# A minibinder against Late endosomal/lysosomal adaptor and MAPK and MTOR activator 5

The target was Late endosomal/lysosomal adaptor and MAPK and MTOR activator 5, from Obtectomera.

Target sequence: MEKDLDKVVDEIMATPQINGCIVADHQGLCLAAKGTAHVDSAGIIVALSEQACKIQPNLKPPTICLETDKKLCLVQRHGTITGAIFKLKP

Starting binder: NIGLSVKELKKFLKDIIKEMPEVPKLPPQAIDLGDGVRIAVVTPKNEPKPIKMSKKKLKKAIKFILN

Backbone model:
Amino acid sequence: MEKDLDKVVDEIMATPQINGCIVADHQGLCLAAKGTAHVDSAGIIVALSEQACKIQPNLKPPTICLETDKKLCLVQRHGTITGAIFKLKP
Amino acid sequence: NIGLSVKELKKFLKDIIKEMPEVPKLPPQAIDLGDGVRIAVVTPKNEPKPIKMSKKKLKKAIKFILN
């Protein structure tokens, strides 16, 4: 299963404009990370997703957009996992 | 172990990519945390609601993630 997960993340990394991808479980354990996504950020990413879900707990998990001058990251929760996709801004 | 098939996981990650803005314009709820760091929580109702976390702590976390 983890080898299949790495292959999925590798496929996502082949997408134009994408320079990082990380997948973590609901406990904050990094399941896969590539590119500019650091394994050490998995816990913080999951913690942010949990805080965001508390805003409207009866609705679908919200999308979190994190931005700096040159970098963009979208974080979303799906079931028991959290995914984050990293992009360099044009 | 994660409760998703390979196909479901691929669709999930591709859907995140489709939600990425091509222009760096965040929704009206975007919060400027200083030093060029911004966060937006996009909800289905588009209601402005803050994350219950100090701005200083949030900025530090985001800088770490996007380092």

All structures and changes in binding described here were predicted by computation, and none was measured.

## The two helices and the N-terminal loop

With p.Lys10Arg, the binder was predicted to grip the target about as well as the starting design, which remained the reference, the best design so far. In the first helix, arginine kept lysine's salt bridge to target Glu11 and also reached target Val8, without evident benefit.

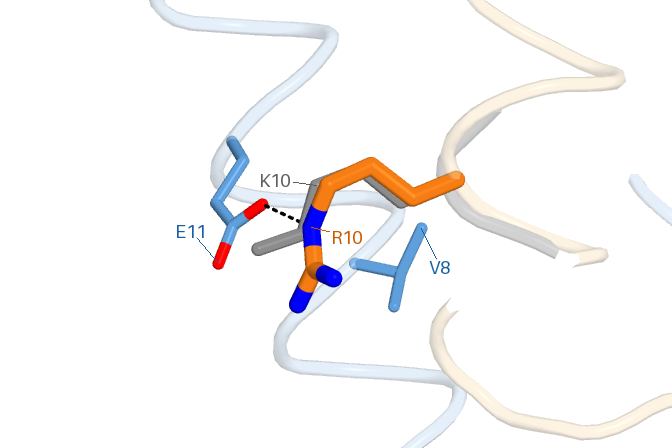
The p.Lys10Arg site, with the old side chain gray, the new one orange, and target Val8 and Glu11 blue. The close-ups each come from a single predicted structure, whose polar contacts are dashed; the text goes by what most predictions agree on, which may be fewer bonds.

The pair p.Ile51Met + p.Leu66Tyr was expected to weaken binding. Binder Leu66, in the second helix, had nestled against target Leu66, Cys73 and Phe86 and made a backbone hydrogen bond to target Lys71. Tyrosine traded that bond for others to the target backbone, while binder Ile65 lost touch with target Leu66. The ring may have been too bulky, though Met51, newly touching target Leu48, could also have contributed.

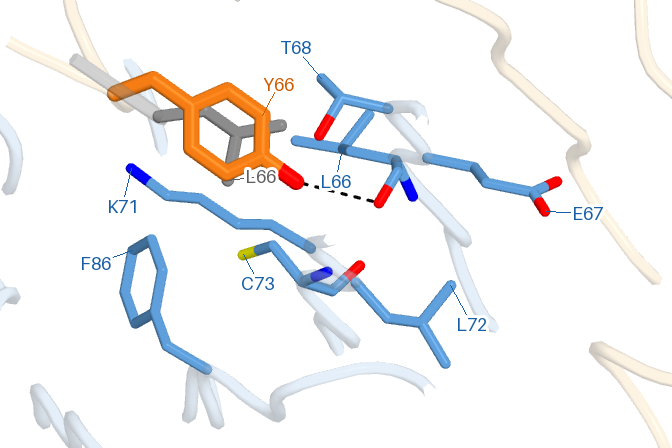
The p.Leu66Tyr site among target Leu66, Lys71, Cys73 and Phe86.

The p.Leu4Met + p.Lys52Glu variant was no different from the reference in predicted binding. Methionine lay against target His78 and Ile81 as leucine had, and binder position 52 only grazed target Gln51 with either charge.

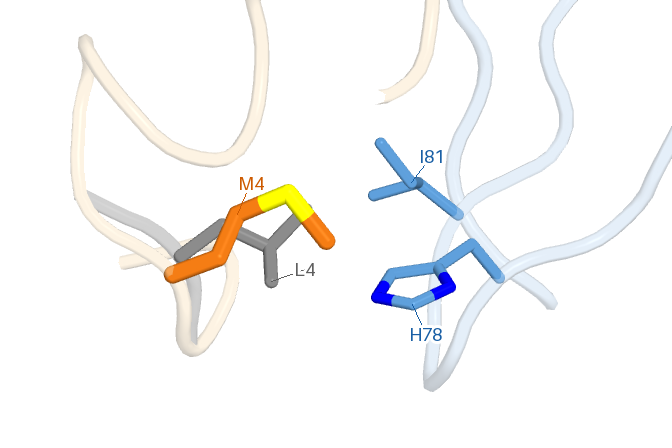
The p.Leu4Met site beside target His78 and Ile81.

With p.Ile2Ser, the modelled grip stayed about the same. Serine kept the backbone hydrogen bond to target Thr80 but gave up the contact with target Ile81, suggesting that this packing mattered little.

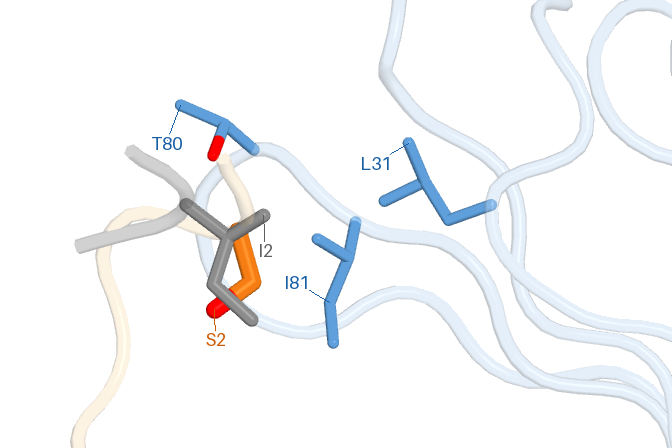
The p.Ile2Ser site near target Leu31, Thr80 and Ile81.

## The paired strand and the hydrophobic surfaces

The combination p.Ile2Asn + p.Val41Gln was expected to leave binding as it was. Binder Asn2 lost the hydrogen bond to target Thr80. On the binder's second strand, glutamine stayed against target Pro62 and exchanged valine's contact with target Ile55 for one with Ile64, so this site apparently accepted a polar side chain.

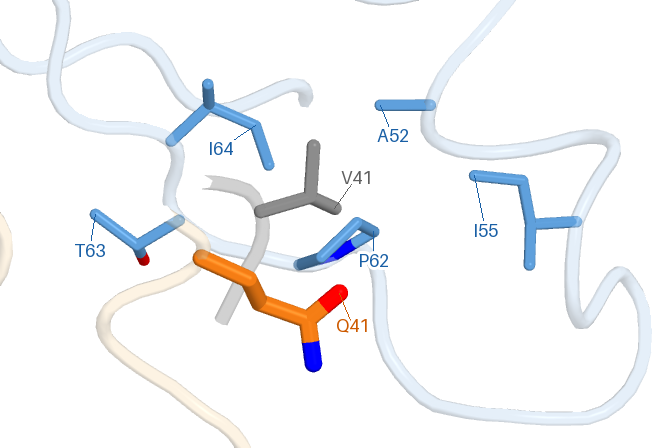
The p.Val41Gln site with target Ile55, Pro62 and Ile64.

The p.Ile16Asp + p.Ile62Tyr variant was predicted to be a far weaker binder than the reference. Binder Ile16 had rested on target Leu74, Gln76, Gly83 and Ile85, and binder Ile62 on target Leu66. The variant could not be placed reliably, so its contacts were unknown. Burying a charge at position 16 or crowding position 62 with a ring could each explain the result.

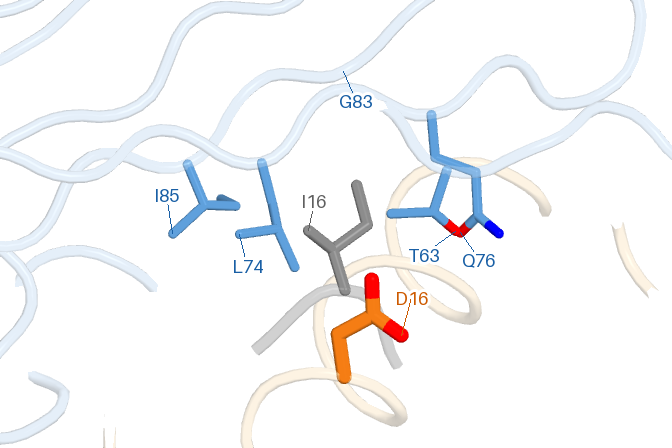
The p.Ile16Asp mutation laid onto the earlier design's pose, near target Leu74, Gln76 and Ile85.

With p.Ile39Met, the computed grip was essentially unchanged. Isoleucine had touched target Ile64 and Leu66, whereas methionine held only the latter, which seemed to be enough.

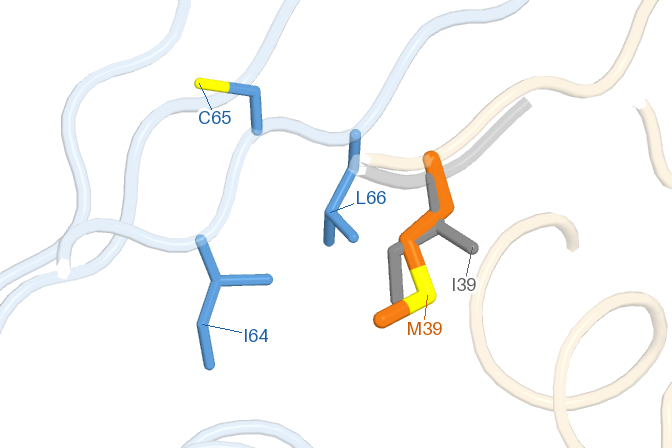
The p.Ile39Met site alongside target Ile64, Cys65 and Leu66.

Together, p.Ile16Asn + p.Met53Trp were expected to make little difference to binding. Asparagine gave up isoleucine's packing and merely brushed target Leu74. Tryptophan spread across target Ile44, Ala47, Leu48 and Gln51, where methionine had hardly reached Leu48. A gain may have offset a loss, or position 16 may simply have tolerated a neutral amide.

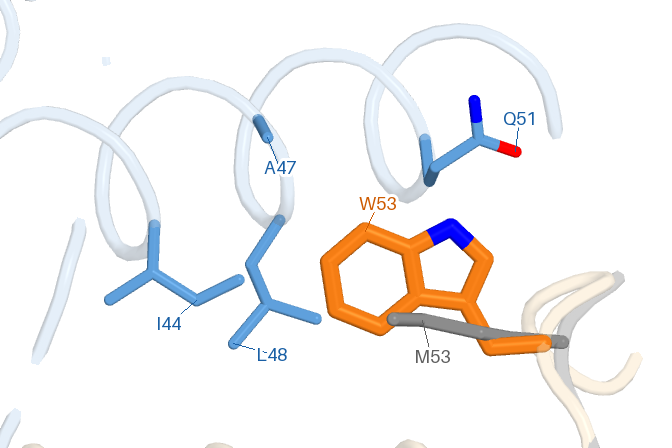
The p.Met53Trp site against target Ile44, Ala47, Leu48 and Gln51.

The p.Leu13Phe + p.Lys49Arg variant matched the reference in predicted binding. Phenylalanine kept leucine's contacts with target Ile12, Cys21 and Val23 and added Gly83 and Ile85, while arginine settled onto target Ile55. Binder Leu9, Phe12 and Ile16 each lost some packing, so the larger ring perhaps gained its contacts at its neighbours' expense.

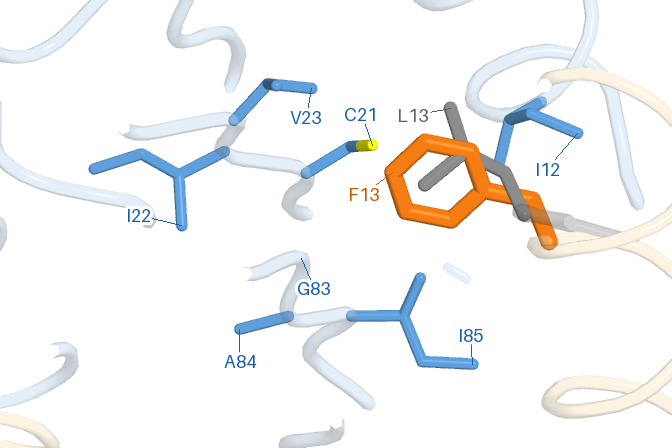
The p.Leu13Phe site among target Ile12, Cys21, Val23 and Ile85.

## The strand's edges and flanking loops

With p.Lys45Phe, the binder was modelled to hold on about as well as before. Lysine had no lasting partner on the target, and phenylalanine lay against target Gln56. A ring on a polar loop residue probably buried little hydrophobic surface.

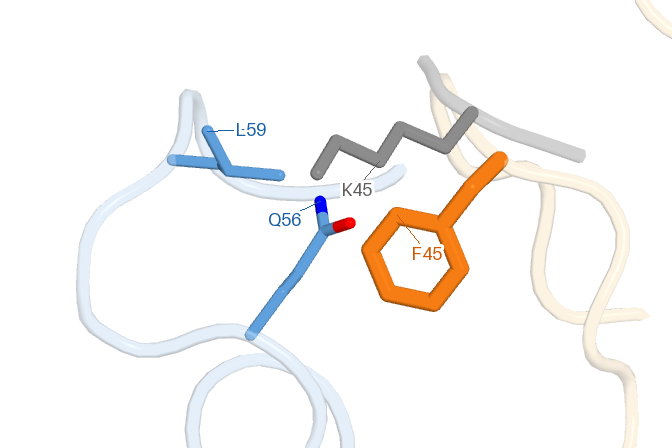
The p.Lys45Phe site near target Gln56 and Leu59.

The pair p.Arg38Lys + p.Lys49Leu was expected to leave binding unchanged. Binder Lys38 lost arginine's salt bridge to target Glu67 but retained the backbone pairing with it, and Leu49 made firmer contact with target Ile55. The salt bridge looked dispensable.

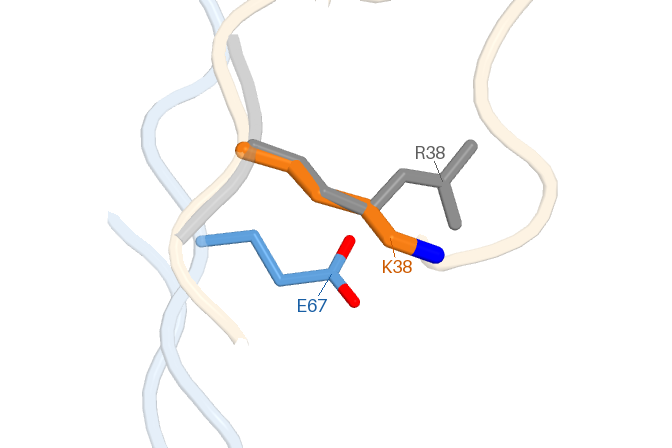
The p.Arg38Lys site opposite target Glu67.

The p.Gly36Asn + p.Arg38Asn variant was on a par with the reference in computed binding. Binder Asn38 kept the backbone pairing and replaced the salt bridge to target Glu67 with a hydrogen bond. Asn36 hydrogen-bonded to target Asp69, which glycine had only skimmed. Such polar contacts compete with water, which may explain their small net effect.

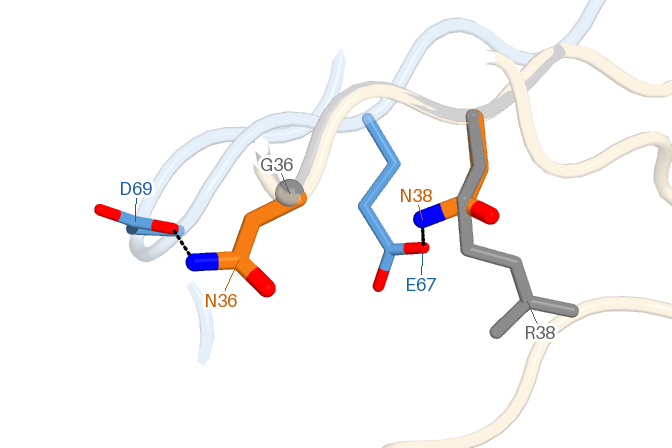
The p.Gly36Asn + p.Arg38Asn sites with target Glu67 and Asp69.

## The helices against the target's sheet

With p.Glu19Arg + p.Met20Phe, the binder was predicted to grip the target far better, and this variant became the reference. Arg19 hydrogen-bonded to target Thr63, as glutamate had. Phe20 kept methionine's contacts with target Ile18, Leu74, Ile85 and Lys87 and added Leu72, which binder Pro24 now touched too. A broad, rigid ring plausibly covered this hydrophobic patch more fully, but its effect was not separated from the charge reversal at position 19.

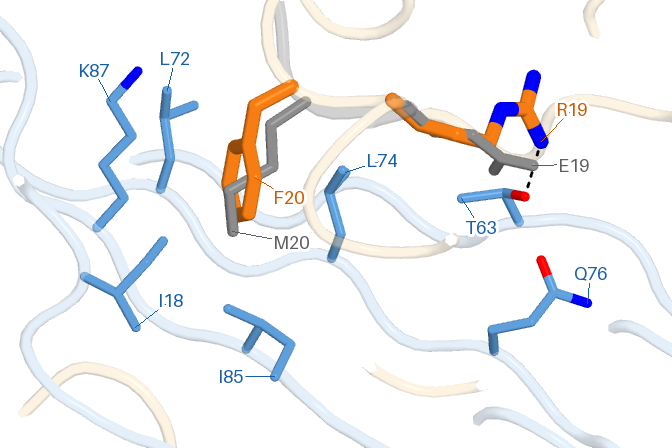
The p.Glu19Arg + p.Met20Phe sites with target Thr63, Leu72, Leu74, Ile85 and Lys87.

The combination p.Ile65Ser + p.Leu66Val was expected to weaken binding greatly. Binder Ile65 had fitted among target Ile44, Ile45, Leu66 and Phe86, whereas serine scarcely reached Ile44. Valine at binder position 66 made no persistent contact, losing both leucine's packing and the backbone hydrogen bond to target Lys71. Shortening both side chains apparently removed the second helix's hydrophobic anchor.

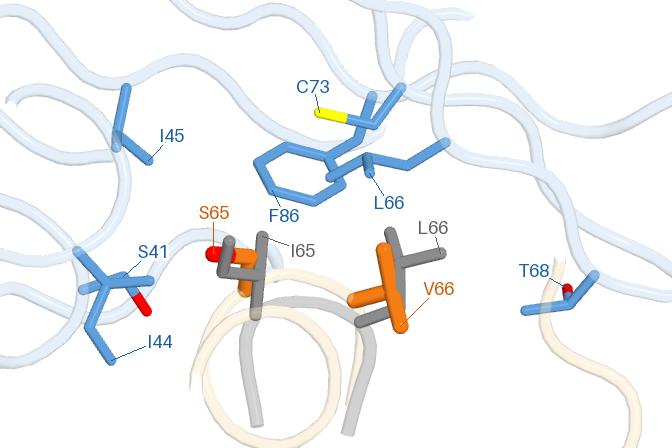
The p.Ile65Ser + p.Leu66Val sites among target Ile44, Ile45, Leu66 and Phe86.

The p.Pro24Glu + p.Ala40Leu variant was predicted to be a stronger binder than the reference, and both mutations were carried forward. Proline had touched target Cys65 and Leu72; glutamate kept the latter and formed a salt bridge with target Lys87. Leu40 preserved alanine's backbone pairing with target Cys65. The new ion pair may have helped, as may removing a proline from a helix or placing leucine in a strand, but neither mutation was tried alone.

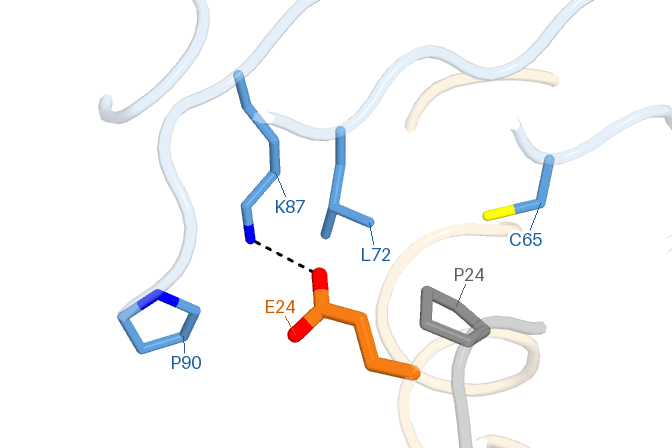
The p.Pro24Glu site with target Cys65, Leu72 and Lys87.

With p.Leu4Phe + p.Ala61Leu, the modelled grip was worse. Phenylalanine met target His78 and Ile81 as leucine had, and Leu61 pressed on target Ile44, which alanine had only grazed. Meanwhile binder Phe12 lost target Arg77, and binder Phe64 lost target Ser41. Extra bulk at either site may have disturbed neighbouring packing.

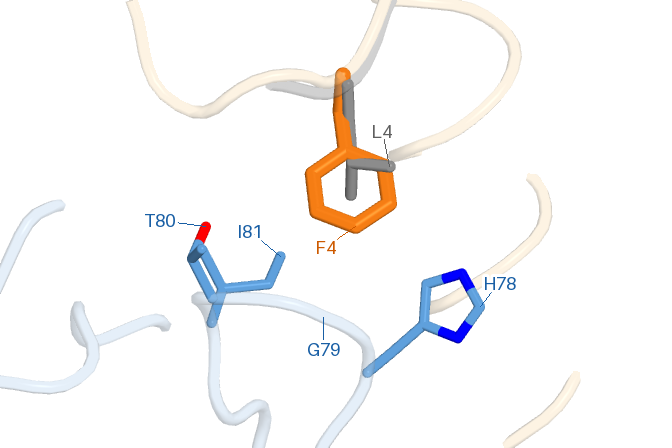
The p.Leu4Phe site beside target His78 and Ile81.

The pair p.Arg38Asn + p.Ala61Arg was expected to weaken binding. Asn38 again swapped the salt bridge to target Glu67 for a hydrogen bond, and Arg61 lay on target Ile44. Because Asn38 had been tolerated in an earlier background, the likelier cause was a long, charged side chain at position 61 against a hydrophobic surface.

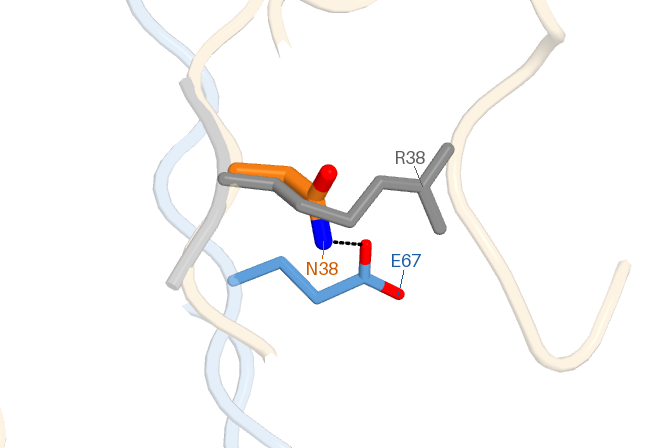
The p.Arg38Asn site opposite target Glu67.

The p.Pro27Leu variant was computed to be a stronger binder than the reference and replaced it. Proline had made no consistent contact, whereas leucine reached target Glu67 and Leu72. This mutation came alone, so the gain belonged to it, probably through added packing and perhaps through a more regular first helix.

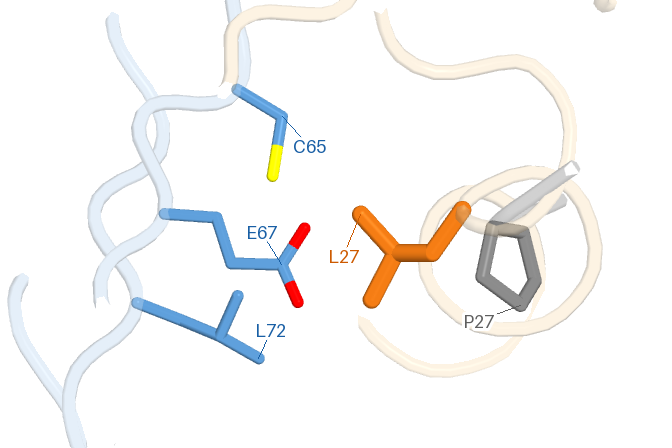
The p.Pro27Leu site with target Cys65, Glu67 and Leu72.

## The interface as a whole

The best design carried p.Glu19Arg + p.Met20Phe + p.Pro24Glu + p.Pro27Leu + p.Ala40Leu and was predicted to bind far better than the start.

Final binder: NIGLSVKELKKFLKDIIKRFPEVEKLLPQAIDLGDGVRILVVTPKNEPKPIKMSKKKLKKAIKFILN

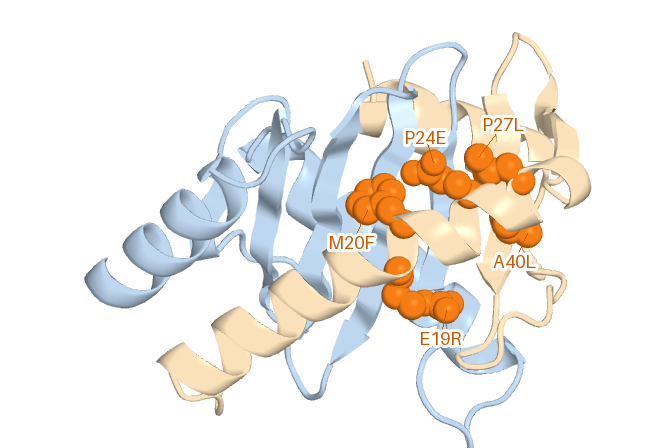
The whole final complex, with the target pale blue, the binder pale orange and the side chains that differ from the start as orange spheres.

The predictions favored a first helix with a long hydrophobic face, formed by binder Leu9, Phe12, Leu13, Ile16 and Ile17 and continued by an aromatic ring at 20 and leucine at 27. Every predicted improvement included a new side chain touching target Leu72. Alongside this face, the favored design had Arg19 bonded to target Thr63 and Glu24 paired with target Lys87, with proline gone from positions 24 and 27.

Binder positions 38, 40 and 42 paired through their backbones with target Glu67, Cys65 and Thr63, and side chains along this strand seemed fairly forgiving. The second helix appeared to want aliphatic residues at 62, 65 and 66 and a small one at 61.

Extra contacts in the loops brought no clear predicted benefit. Although the evidence came from paired mutations, the predictions argued against aspartate at binder position 16, bulk at 61, tyrosine at 62 or 66, shortened side chains at 65 and 66, and possibly phenylalanine at 4.